# Substitutions in a minibinder against chloramphenicol acetyltransferase

Our target was chloramphenicol acetyltransferase from Inhella.

Target sequence: MDADAPYLPIDPAQGPRSRAFAFYREAERPRWGVTFPVELGALLTALPRWRERLPGLTAFVAYHHAVLRAANAVPALRQRLTPEGGAVEWRAVDATPTVLRADDSFAVARLVYAERLADFAGPALAAVAEALRPESPWGVRTAQTGELHMTTLPAVAFTHFTHARRGGFDDATPSLALGGFQREGERVHMAVNIEVHHALVDGVHVGRFAEALQGLLSEPERLWA

Starting binder: NLIEKLKSKGFTEEDVKELRKLMKQFIKDYAKGLDENEVAKKLRKIFKAKGVSASTFDYVLMALIQIDGYEDKEIDKKIDEILEAVFERMAN

Predicted starting complex, target first:
């Protein structure tokens, strides 16, 4: 096995989740999701001083980094099904948020994961800017593994969200939606929805993701380390 | 030139001033965690009154959240670019 490979095969059929894996691999409706709030006031408060080191840093890029960092910390969220019926685990996953162009089309920006915000931000800002160019190719979120599908609804403080998908086994990529900010004093809440494939992801994994994400948002200087 | 384009679609000069003000306020409130729903509602009301589609409004909000990291002068320029795009969407 090449130690530098971007993903490694895993065998859930030979582990503690073998029954869940077998059951949901063939299920007609194998995806499930939850919506939960996060509080991100500390991150937003930090942005002006961070911009001294990272000119042009947006709240969008900053909280996408926090989401990516939390998701990369949960192995189950880096796991994907293969067309051959097996599974792999990516060493890292990127974010592919949708953005809307001026011509009423949408595009996908690929935000390449880096553990530290300082290494993530510049390339992420450039990717968003490139995706917004009207003449650029439509960003393809093919069945490529190693990504999280993302969308932001800045005008909607949703409490429930469902993703449109083809269904079946063709895509185990987690899908996330991020809501608009709801301010209460100095606290700022944002809805996070995550939809996952039950062959790979249980409630305990989503719980770890939610805890890791809130931890980063509550102590946002950790994004620099 | 932007003002004349928007006036051709039924916006007054006062509407354009208010839109610029609200769009800038939205960016500042978003970056500071203010309740952007109130400012977004005011924006939507003005745009809807002028026949701007919901999808064009979604574009405006998505575009605004991509520019909150710029300096004030650049933000003003970006806001006018967004309004130009609104005009182009209405022309179709």
């Amino acid at each position: 096995m090449d130690a530098d490979a971007p993903y490694l095969p895993i065998d859930p059929a030979q582990g503690p989740r073998s029954r869940a894996f077998a059951f949901y691999r063939e299920a007609e409706r194998p995806r499930w999701g939850v919506t939960f709030p996060v509080e991100l006031g500390a991150l937003l408060t930090a942005l002006p001083r961070w911009r001294e080191r990272l000119p042009g840093l947006t709240a969008f890029v900053a909280y996408h980094h926090a989401v990516l960092r939390a998701a990369n910390a949960v192995p189950a969220l880096r796991q994907r099904l293969t067309p051959e019926g097996g599974a792999v685990e990516w060493r890292a996953v990127d974010a592919t948020p949708t953005v809307l162009r001026a011509d009423d089309s949408f595009a996908v920006a690929r935000l390449v994961y880096a553990e530290r915000l300082a290494d993530f931000a510049g390339p992420a800002l450039a990717a968003v800017a490139e995706a917004l160019r009207p003449e650029s190719p439509w960003g393809v979120r093919t069945a490529q593994t190693g990504e999280l599908h993302m969308t932001t609804l800045p005008a909607v403080a949703f409490t429930h969200f469902t993703h449109a998908r083809r269904g079946g086994f063709d895509d185990a990529t987690p899908s996330l939606a991020l809501g608009g900010f709801q301010r209460e004093g100095e606290r700022v809440h944002m809805a996070v929805n995550i939809e996952v494939h039950h062959a790979l992801v249980d409630g305990v994994h989503v719980g770890r993701f939610a805890e890791a994400l809130q931890g980063l948002l509550s102590e946002p200087e950790r994004l620099w380390a | 030139n932007l003002i004349e384009k928007l006036k051709s679609k039924g916006f007054t000069e006062e509407d354009v001033k208010e839109l610029r003000k609200l769009m800038k306020q939205f960016i500042k409130d978003y970056a500071k965690g203010l309740d952007e729903n109130e400012v977004a509602k005011k924006l939507r009301k003005i745009f809807k009154a002028k026949g701007v589609s919901a999808s064009t409004f979604d574009y405006v909000l998505m575009a605004l959240i991509q520019i909150d990291g710029y300096e004030d002068k650049e933000i003003d320029k970006k806001i006018d670019e967004i309004l130009e795009a609104v005009f182009e969407r209405m022309a179709n």

Every structure and binding outcome here was computed, with no experimental measurement behind it.

## Tyrosine in place of Phe26

Following the substitution of tyrosine for the binder's Phe26, the variant was predicted to bind more weakly. Phe26 had made no steady contact with the target, yet adding a hydroxyl left no reliably modelled complex. The contacts did not explain why, and we kept the starting design.

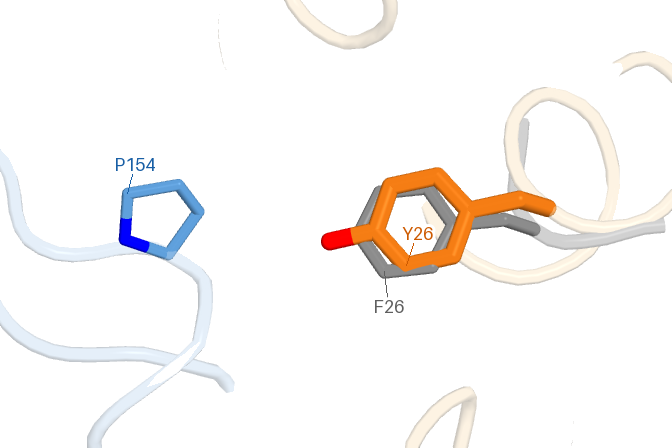
Tyrosine in place of Phe26 near the target's Pro154, with the old side chain gray, the new one orange and target residues blue. Throughout, dashed lines are the polar contacts of just the one model drawn; only those that persist from model to model count as bonds in the text.

## Glycine in place of Ala85

With glycine in place of Ala85, the predicted association seemed to improve. Alanine had packed against the target's Ala102, which glycine only grazed. The binder's Glu36 also stopped packing on the target's Phe181, and its Ser55 lost a hydrogen bond to the target's Asp104. These losses offered no explanation for the gain, but this became the running best.

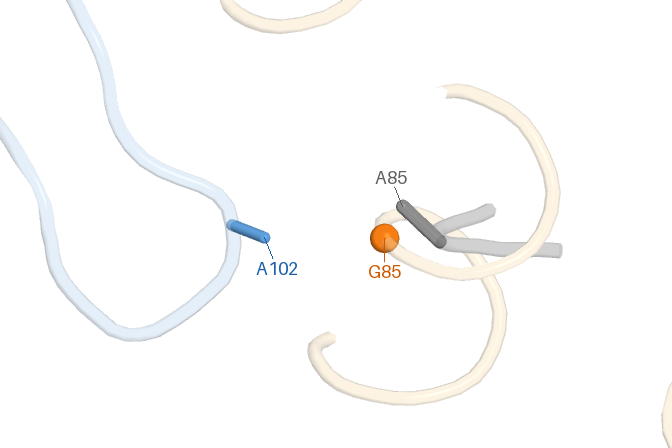
Glycine in place of Ala85, beside the target's Ala102.

## Phenylalanine in place of Leu34

The model's answer for phenylalanine in place of Leu34 was essentially unaltered binding. In this binder loop, leucine had only brushed the target's Arg183, while the ring packed against it. The closer contact brought no clear benefit, so leucine stayed.

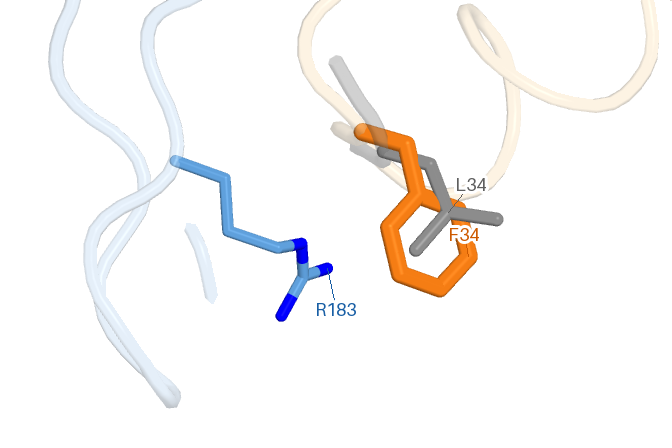
Phenylalanine in place of Leu34, beside the target's Arg183.

## Isoleucine in place of Glu36, methionine in place of Gln66

The computed verdict on isoleucine in place of Glu36, with methionine in place of Gln66, was improved binding. Isoleucine traded glutamate's faint contact with the target's Phe181 for packing on Ala155. In the binder's fourth helix, methionine kept glutamine's contacts with the target's Phe60 and Val128 and also reached Val99 and Leu132.

Nonpolar side chains plausibly suited these greasy surfaces better, though neither substitution could be credited alone. We carried both forward.

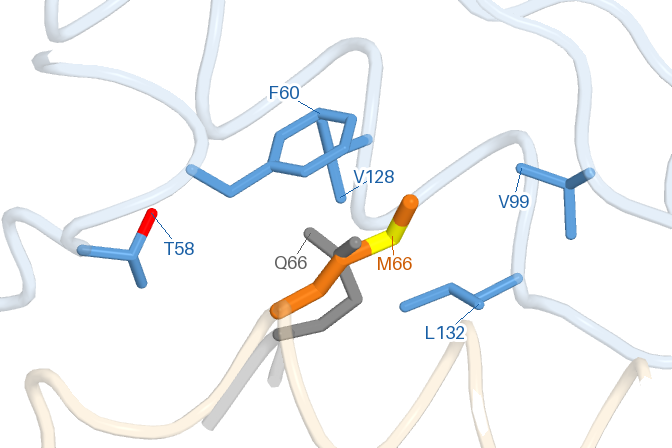
Methionine in place of Gln66, among the target's Phe60, Val99, Val128 and Leu132.

## Tryptophan in place of Tyr59, aspartate in place of Ala63

Carrying tryptophan in place of Tyr59 and aspartate in place of Ala63, the binder was predicted to be far weaker than the running best. Its Tyr59 had packed on the target's Leu100, and its Ala63 had grazed Leu132; now it could not be placed with confidence. A bulkier ring, a charge beside leucine, or both may have been responsible. We kept neither.

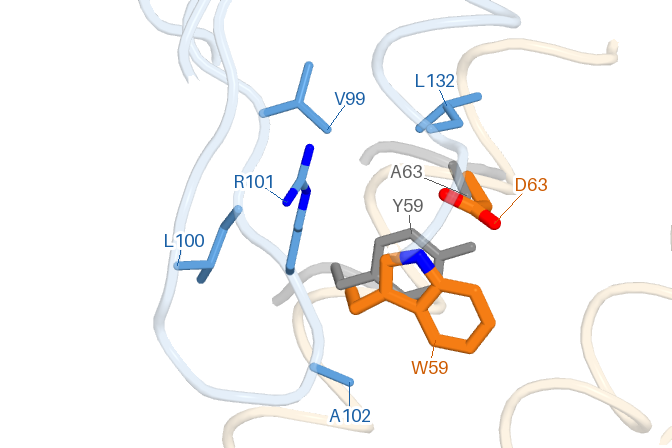
Tryptophan in place of Tyr59 and aspartate in place of Ala63, near the target's Leu100 and Leu132.

## Leucine in place of Ile65

Consider leucine in place of Ile65, which sharply worsened predicted binding. Isoleucine, in the fourth helix, had rested on the target's Phe60, Thr152 and Pro154, while leucine gave no dependable complex. The two are isomers that branch at different carbons, suggesting that shape mattered here as well as hydrophobicity. Isoleucine stayed.

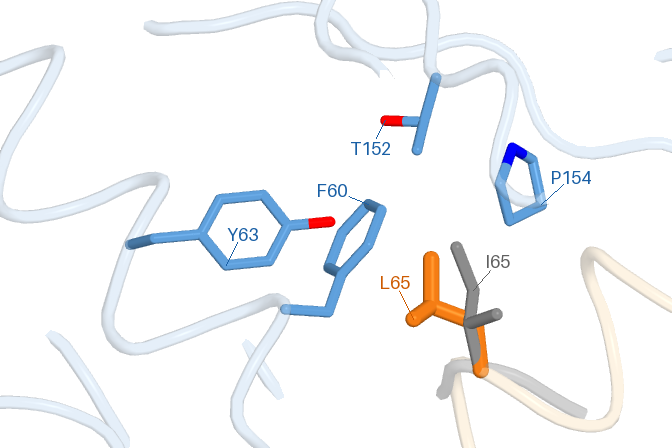
Leucine in place of Ile65, near the target's Phe60, Thr152 and Pro154.

## Glutamate in place of Asp58

Following the substitution of glutamate for Asp58, the binder was expected to bind more strongly. Both side chains only skimmed the target's Leu100, and the binder's Ile65 lost its packing on the target's Thr152, so the contacts did not account for the gain. Glutamate's greater liking for helices may have helped. This became the running best.

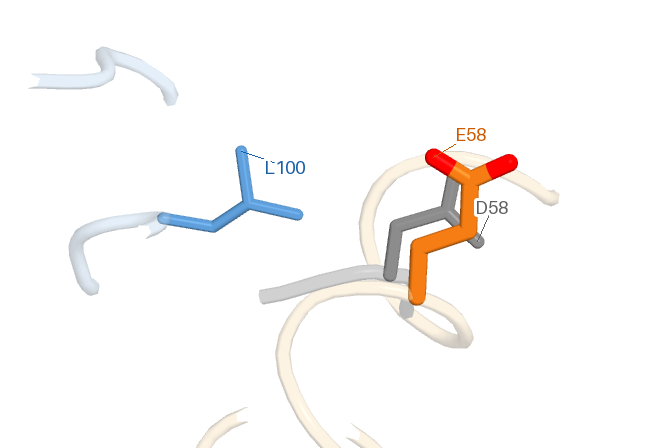
Glutamate in place of Asp58, beside the target's Leu100.

## Serine in place of Ala31, arginine in place of Tyr59

With serine in place of Ala31 and arginine in place of Tyr59, the modelled association seemed to deteriorate. Alanine had grazed the target's Leu44, and serine hydrogen-bonded to Arg51. But where tyrosine had lain along the target's Leu100, Arg101 and Ala102, arginine held only Leu100. The binder's Arg89 also lost its hydrogen bond to the target's Arg101 backbone. Those losses may have outweighed the new bond, and we dropped the pair.

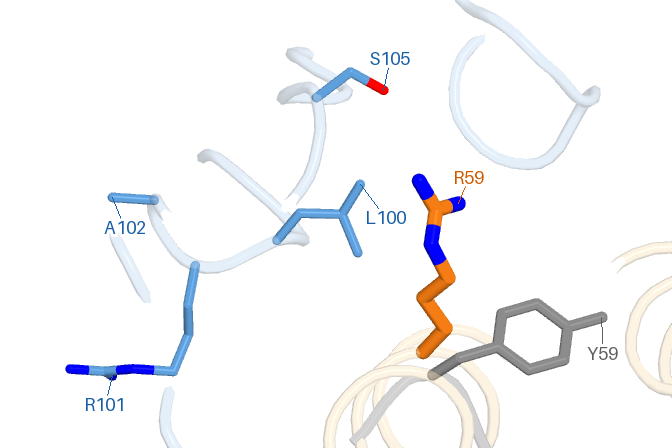
Arginine in place of Tyr59, near the target's Leu100, Arg101 and Ala102.

## Leucine in place of Asp35, phenylalanine in place of Tyr59

For leucine in place of Asp35 with phenylalanine in place of Tyr59, the model returned impaired binding. Leucine packed on the target's Gln182, which aspartate had hardly reached. Phenylalanine, however, held none of tyrosine's contacts steadily, and the binder's Asp68 lost its backbone hydrogen bond to the target's Arg51. Tyrosine's hydroxyl may have helped seat the ring, though the pairing left that uncertain. Neither was kept.

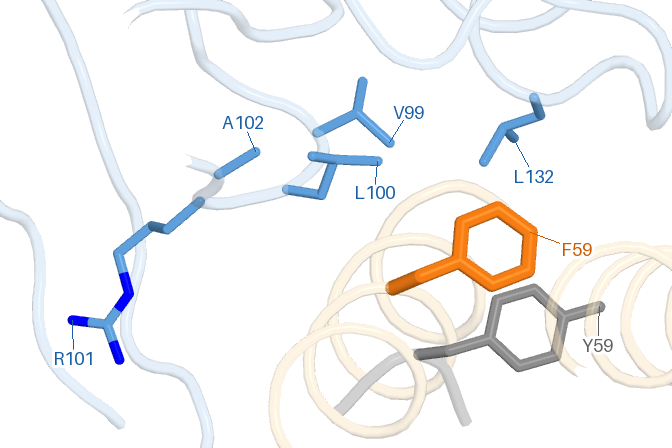
Phenylalanine in place of Tyr59, near the target's Leu100, Arg101 and Ala102.

## Serine in place of Glu58 and of Ile65

The predicted verdict on serine in place of both Glu58 and Ile65 was greatly reduced binding. No trustworthy complex emerged. Glutamate had only skimmed the target's Leu100, whereas isoleucine had packed on Phe60 and Pro154, a nonpolar surface that a small polar serine would cover poorly. That made position 65 the likelier cause, without isolating it. We discarded both.

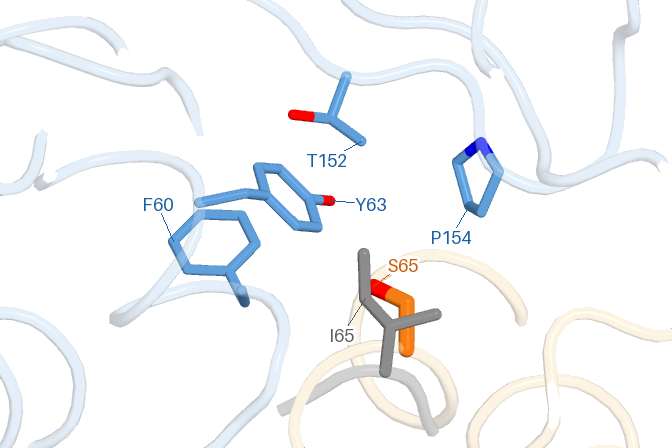
Serine in place of Ile65, near the target's Phe60 and Pro154.

## Methionine in place of Ser55, threonine in place of Met62

Carrying methionine in place of Ser55 and threonine in place of Met62, the binder was probably weaker than the running best, by the prediction. The new methionine packed on the target's Leu100, which serine had only brushed. Threonine gave up Met62's packing on the target's Thr152 and Pro154 and merely grazed Thr98 and Val99. The binder's Tyr59 also slipped off the target's Arg101 and Ala102. Threonine was perhaps too short, and the pair was set aside.

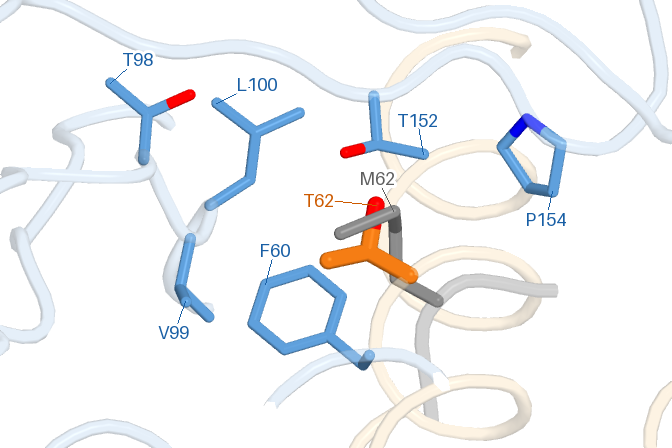
Threonine in place of Met62, near the target's Thr98, Val99, Thr152 and Pro154.

## Asparagine in place of Tyr30, phenylalanine in place of Tyr59

Consider asparagine in place of Tyr30 with phenylalanine in place of Tyr59, which made predicted binding far worse. Tyr30, in the binder's second helix, had hydrogen-bonded to the target's Tyr63 and packed on Phe181. Now the binder had no convincing placement. Phe59 had earlier accompanied a milder decline, so losing the ring and reach of Tyr30 probably added to the damage. Both tyrosines stayed.

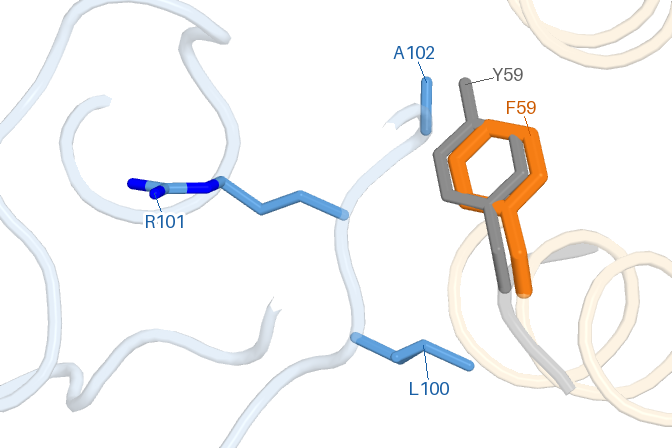
Phenylalanine in place of Tyr59, with the target's Leu100, Arg101 and Ala102.

## Valine in place of Glu58, serine in place of Met62

Following the substitutions of valine for Glu58 and serine for Met62, the binder was predicted to bind much more weakly. Glutamate's light touch on the target's Leu100 and methionine's packing on Thr152 and Pro154 gave way to an unreliable model. Serine, like threonine, may have been too short, and valine is a poor helix former, so either could have contributed. We kept neither.

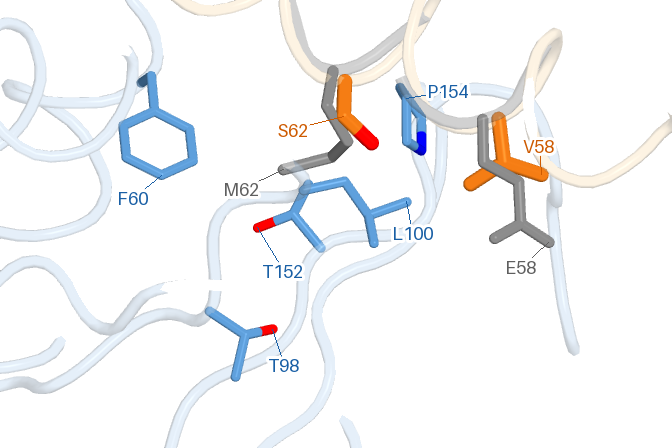
Serine in place of Met62 and valine in place of Glu58, near the target's Leu100, Thr152 and Pro154.

## Phenylalanine in place of Met66, asparagine in place of Arg89

With phenylalanine in place of Met66 and asparagine in place of Arg89, the computed association seemed to improve. In the running best, methionine had packed on the target's Phe60 and Val128; the ring covered these along with Val99 and Leu132, plausibly filling that hydrophobic patch better. In the fifth helix, asparagine replaced arginine's salt bridge to the target's Asp104 with a hydrogen bond, and bonded to the backbone of Ala102 instead of Arg101.

The binder's Thr56 also gained a hydrogen bond to Asp104, while its Met62 moved from the target's Thr152 and Pro154 onto Leu100. The credit could not be divided, and we carried both substitutions forward.

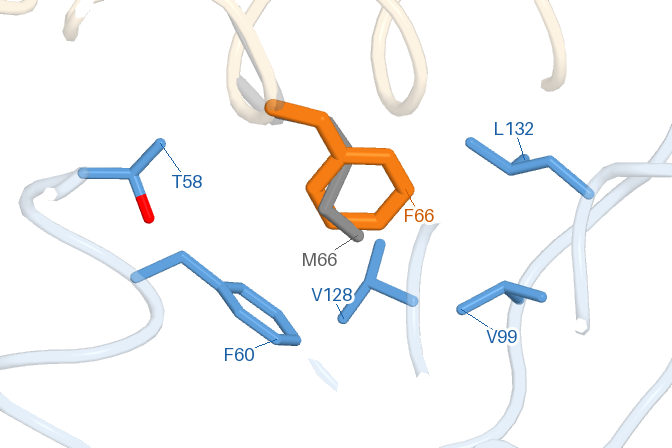
Phenylalanine in place of Met66, among the target's Phe60, Val99, Val128 and Leu132.

## Alanine in place of Gly33, glycine in place of Thr56

The model's answer for alanine in place of Gly33 with glycine in place of Thr56 was severely impaired binding. Alanine packed on the target's Phe181 and Val188, which the loop glycine had only skirted, but Gly56 lost threonine's hydrogen bond to the target's Asp104. The binder's Tyr30 and Leu34 also let go of the target's Tyr63 and Arg183, respectively. The added methyl may have displaced the loop, or glycine may have loosened the helix. Both were dropped.

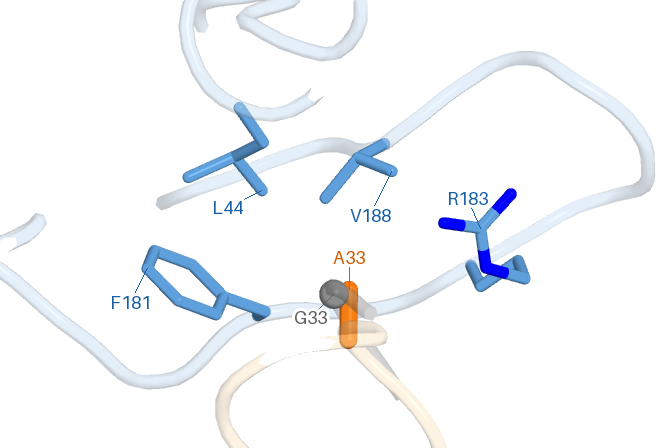
Alanine in place of Gly33, near the target's Leu44, Phe181, Arg183 and Val188.

## Arginine in place of Ile67

The computed verdict on arginine in place of Ile67 was greatly reduced binding. This loop isoleucine had scarcely met the target's Thr58, yet arginine left no credible complex. So light a contact did not explain the result; perhaps isoleucine supported the binder's own fold. It stayed.

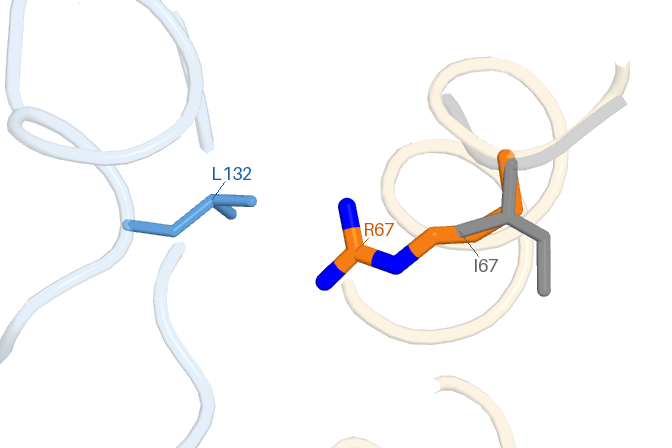
Arginine in place of Ile67, near the target's Leu132.

## Leucine in place of Lys32

Carrying leucine in place of Lys32, the binder was predicted to be little different from the running best. Both residues hydrogen-bonded to the target's Arg183 through their own backbone, which probably explained why the side chain mattered little. We kept lysine.

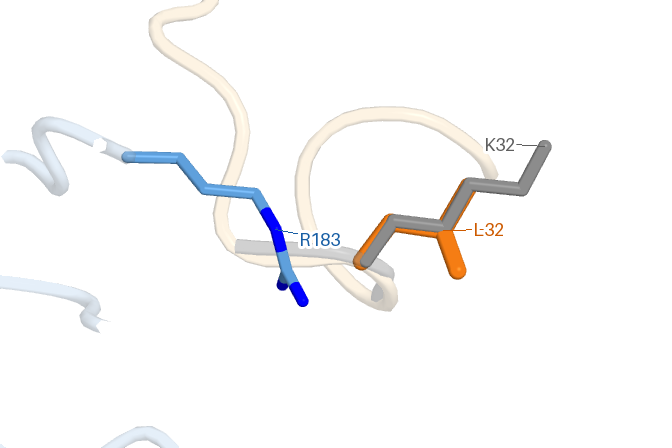
Leucine in place of Lys32, beside the target's Arg183.

## Tryptophan in place of Tyr59

Consider tryptophan in place of Tyr59, this time alone, which worsened predicted binding. Like tyrosine, it packed on the target's Leu100, Arg101 and Ala102. However, the binder's Thr56 and Asn89 both lost their hydrogen bonds to the target's Asp104, and its Met62 shifted from the target's Leu100 to Pro154. The larger ring seemed to fit at its neighbours' expense, so tyrosine stayed.

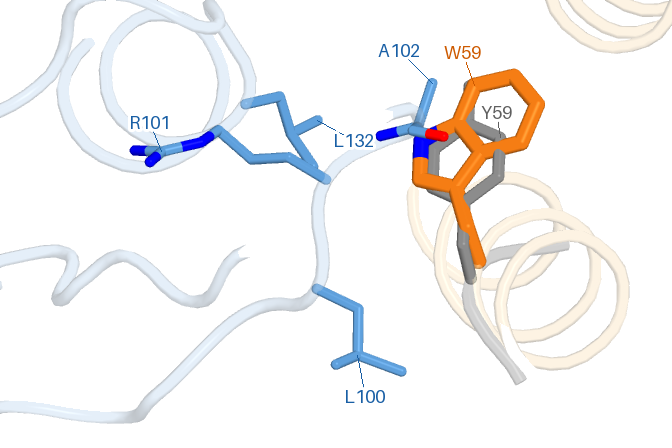
Tryptophan in place of Tyr59, against the target's Leu100, Arg101 and Ala102.

## The overall best design and what the target favored

The best design carried Ile36, Glu58, Phe66, Gly85 and Asn89. It had a confidently modelled interface and was predicted to bind far better than the starting binder.

Final sequence: NLIEKLKSKGFTEEDVKELRKLMKQFIKDYAKGLDINEVAKKLRKIFKAKGVSASTFEYVLMALIFIDGYEDKEIDKKIDEILEGVFENMAN

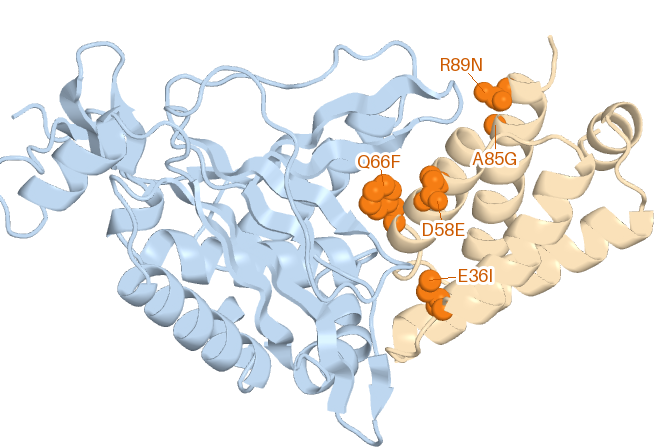
The final complex, with the target pale blue, the binder pale orange and the side chains that differ from the start as orange spheres.

The predictions favored a well-fitted nonpolar face on the binder's fourth helix. That meant a large hydrophobic residue at 66 against the target's Phe60, Val99, Val128 and Leu132, isoleucine at 65 against Phe60 and Pro154, and a long methionine at 62 against Val99 and Leu100. At 59, every variant that replaced tyrosine fared worse. In a binder loop, Ile36 added packing on the target's Ala155.

Around this face, the favored design made polar contacts. Its Tyr30 hydrogen-bonded to the target's Tyr63, and its Thr56 and Asn89 to the target's Asp104. Its Asp68, never varied, formed a salt bridge with the target's Arg51, while the backbone at 32 held the target's Arg183.

The predictions argued against small polar residues at 62 and 65, although these were tried only in pairs, and against even leucine at 65. They also disfavored tyrosine at 26 and arginine at 67, positions that had made little contact. Extra packing alone did not reliably improve predicted binding, least of all when neighbouring hydrogen bonds were lost.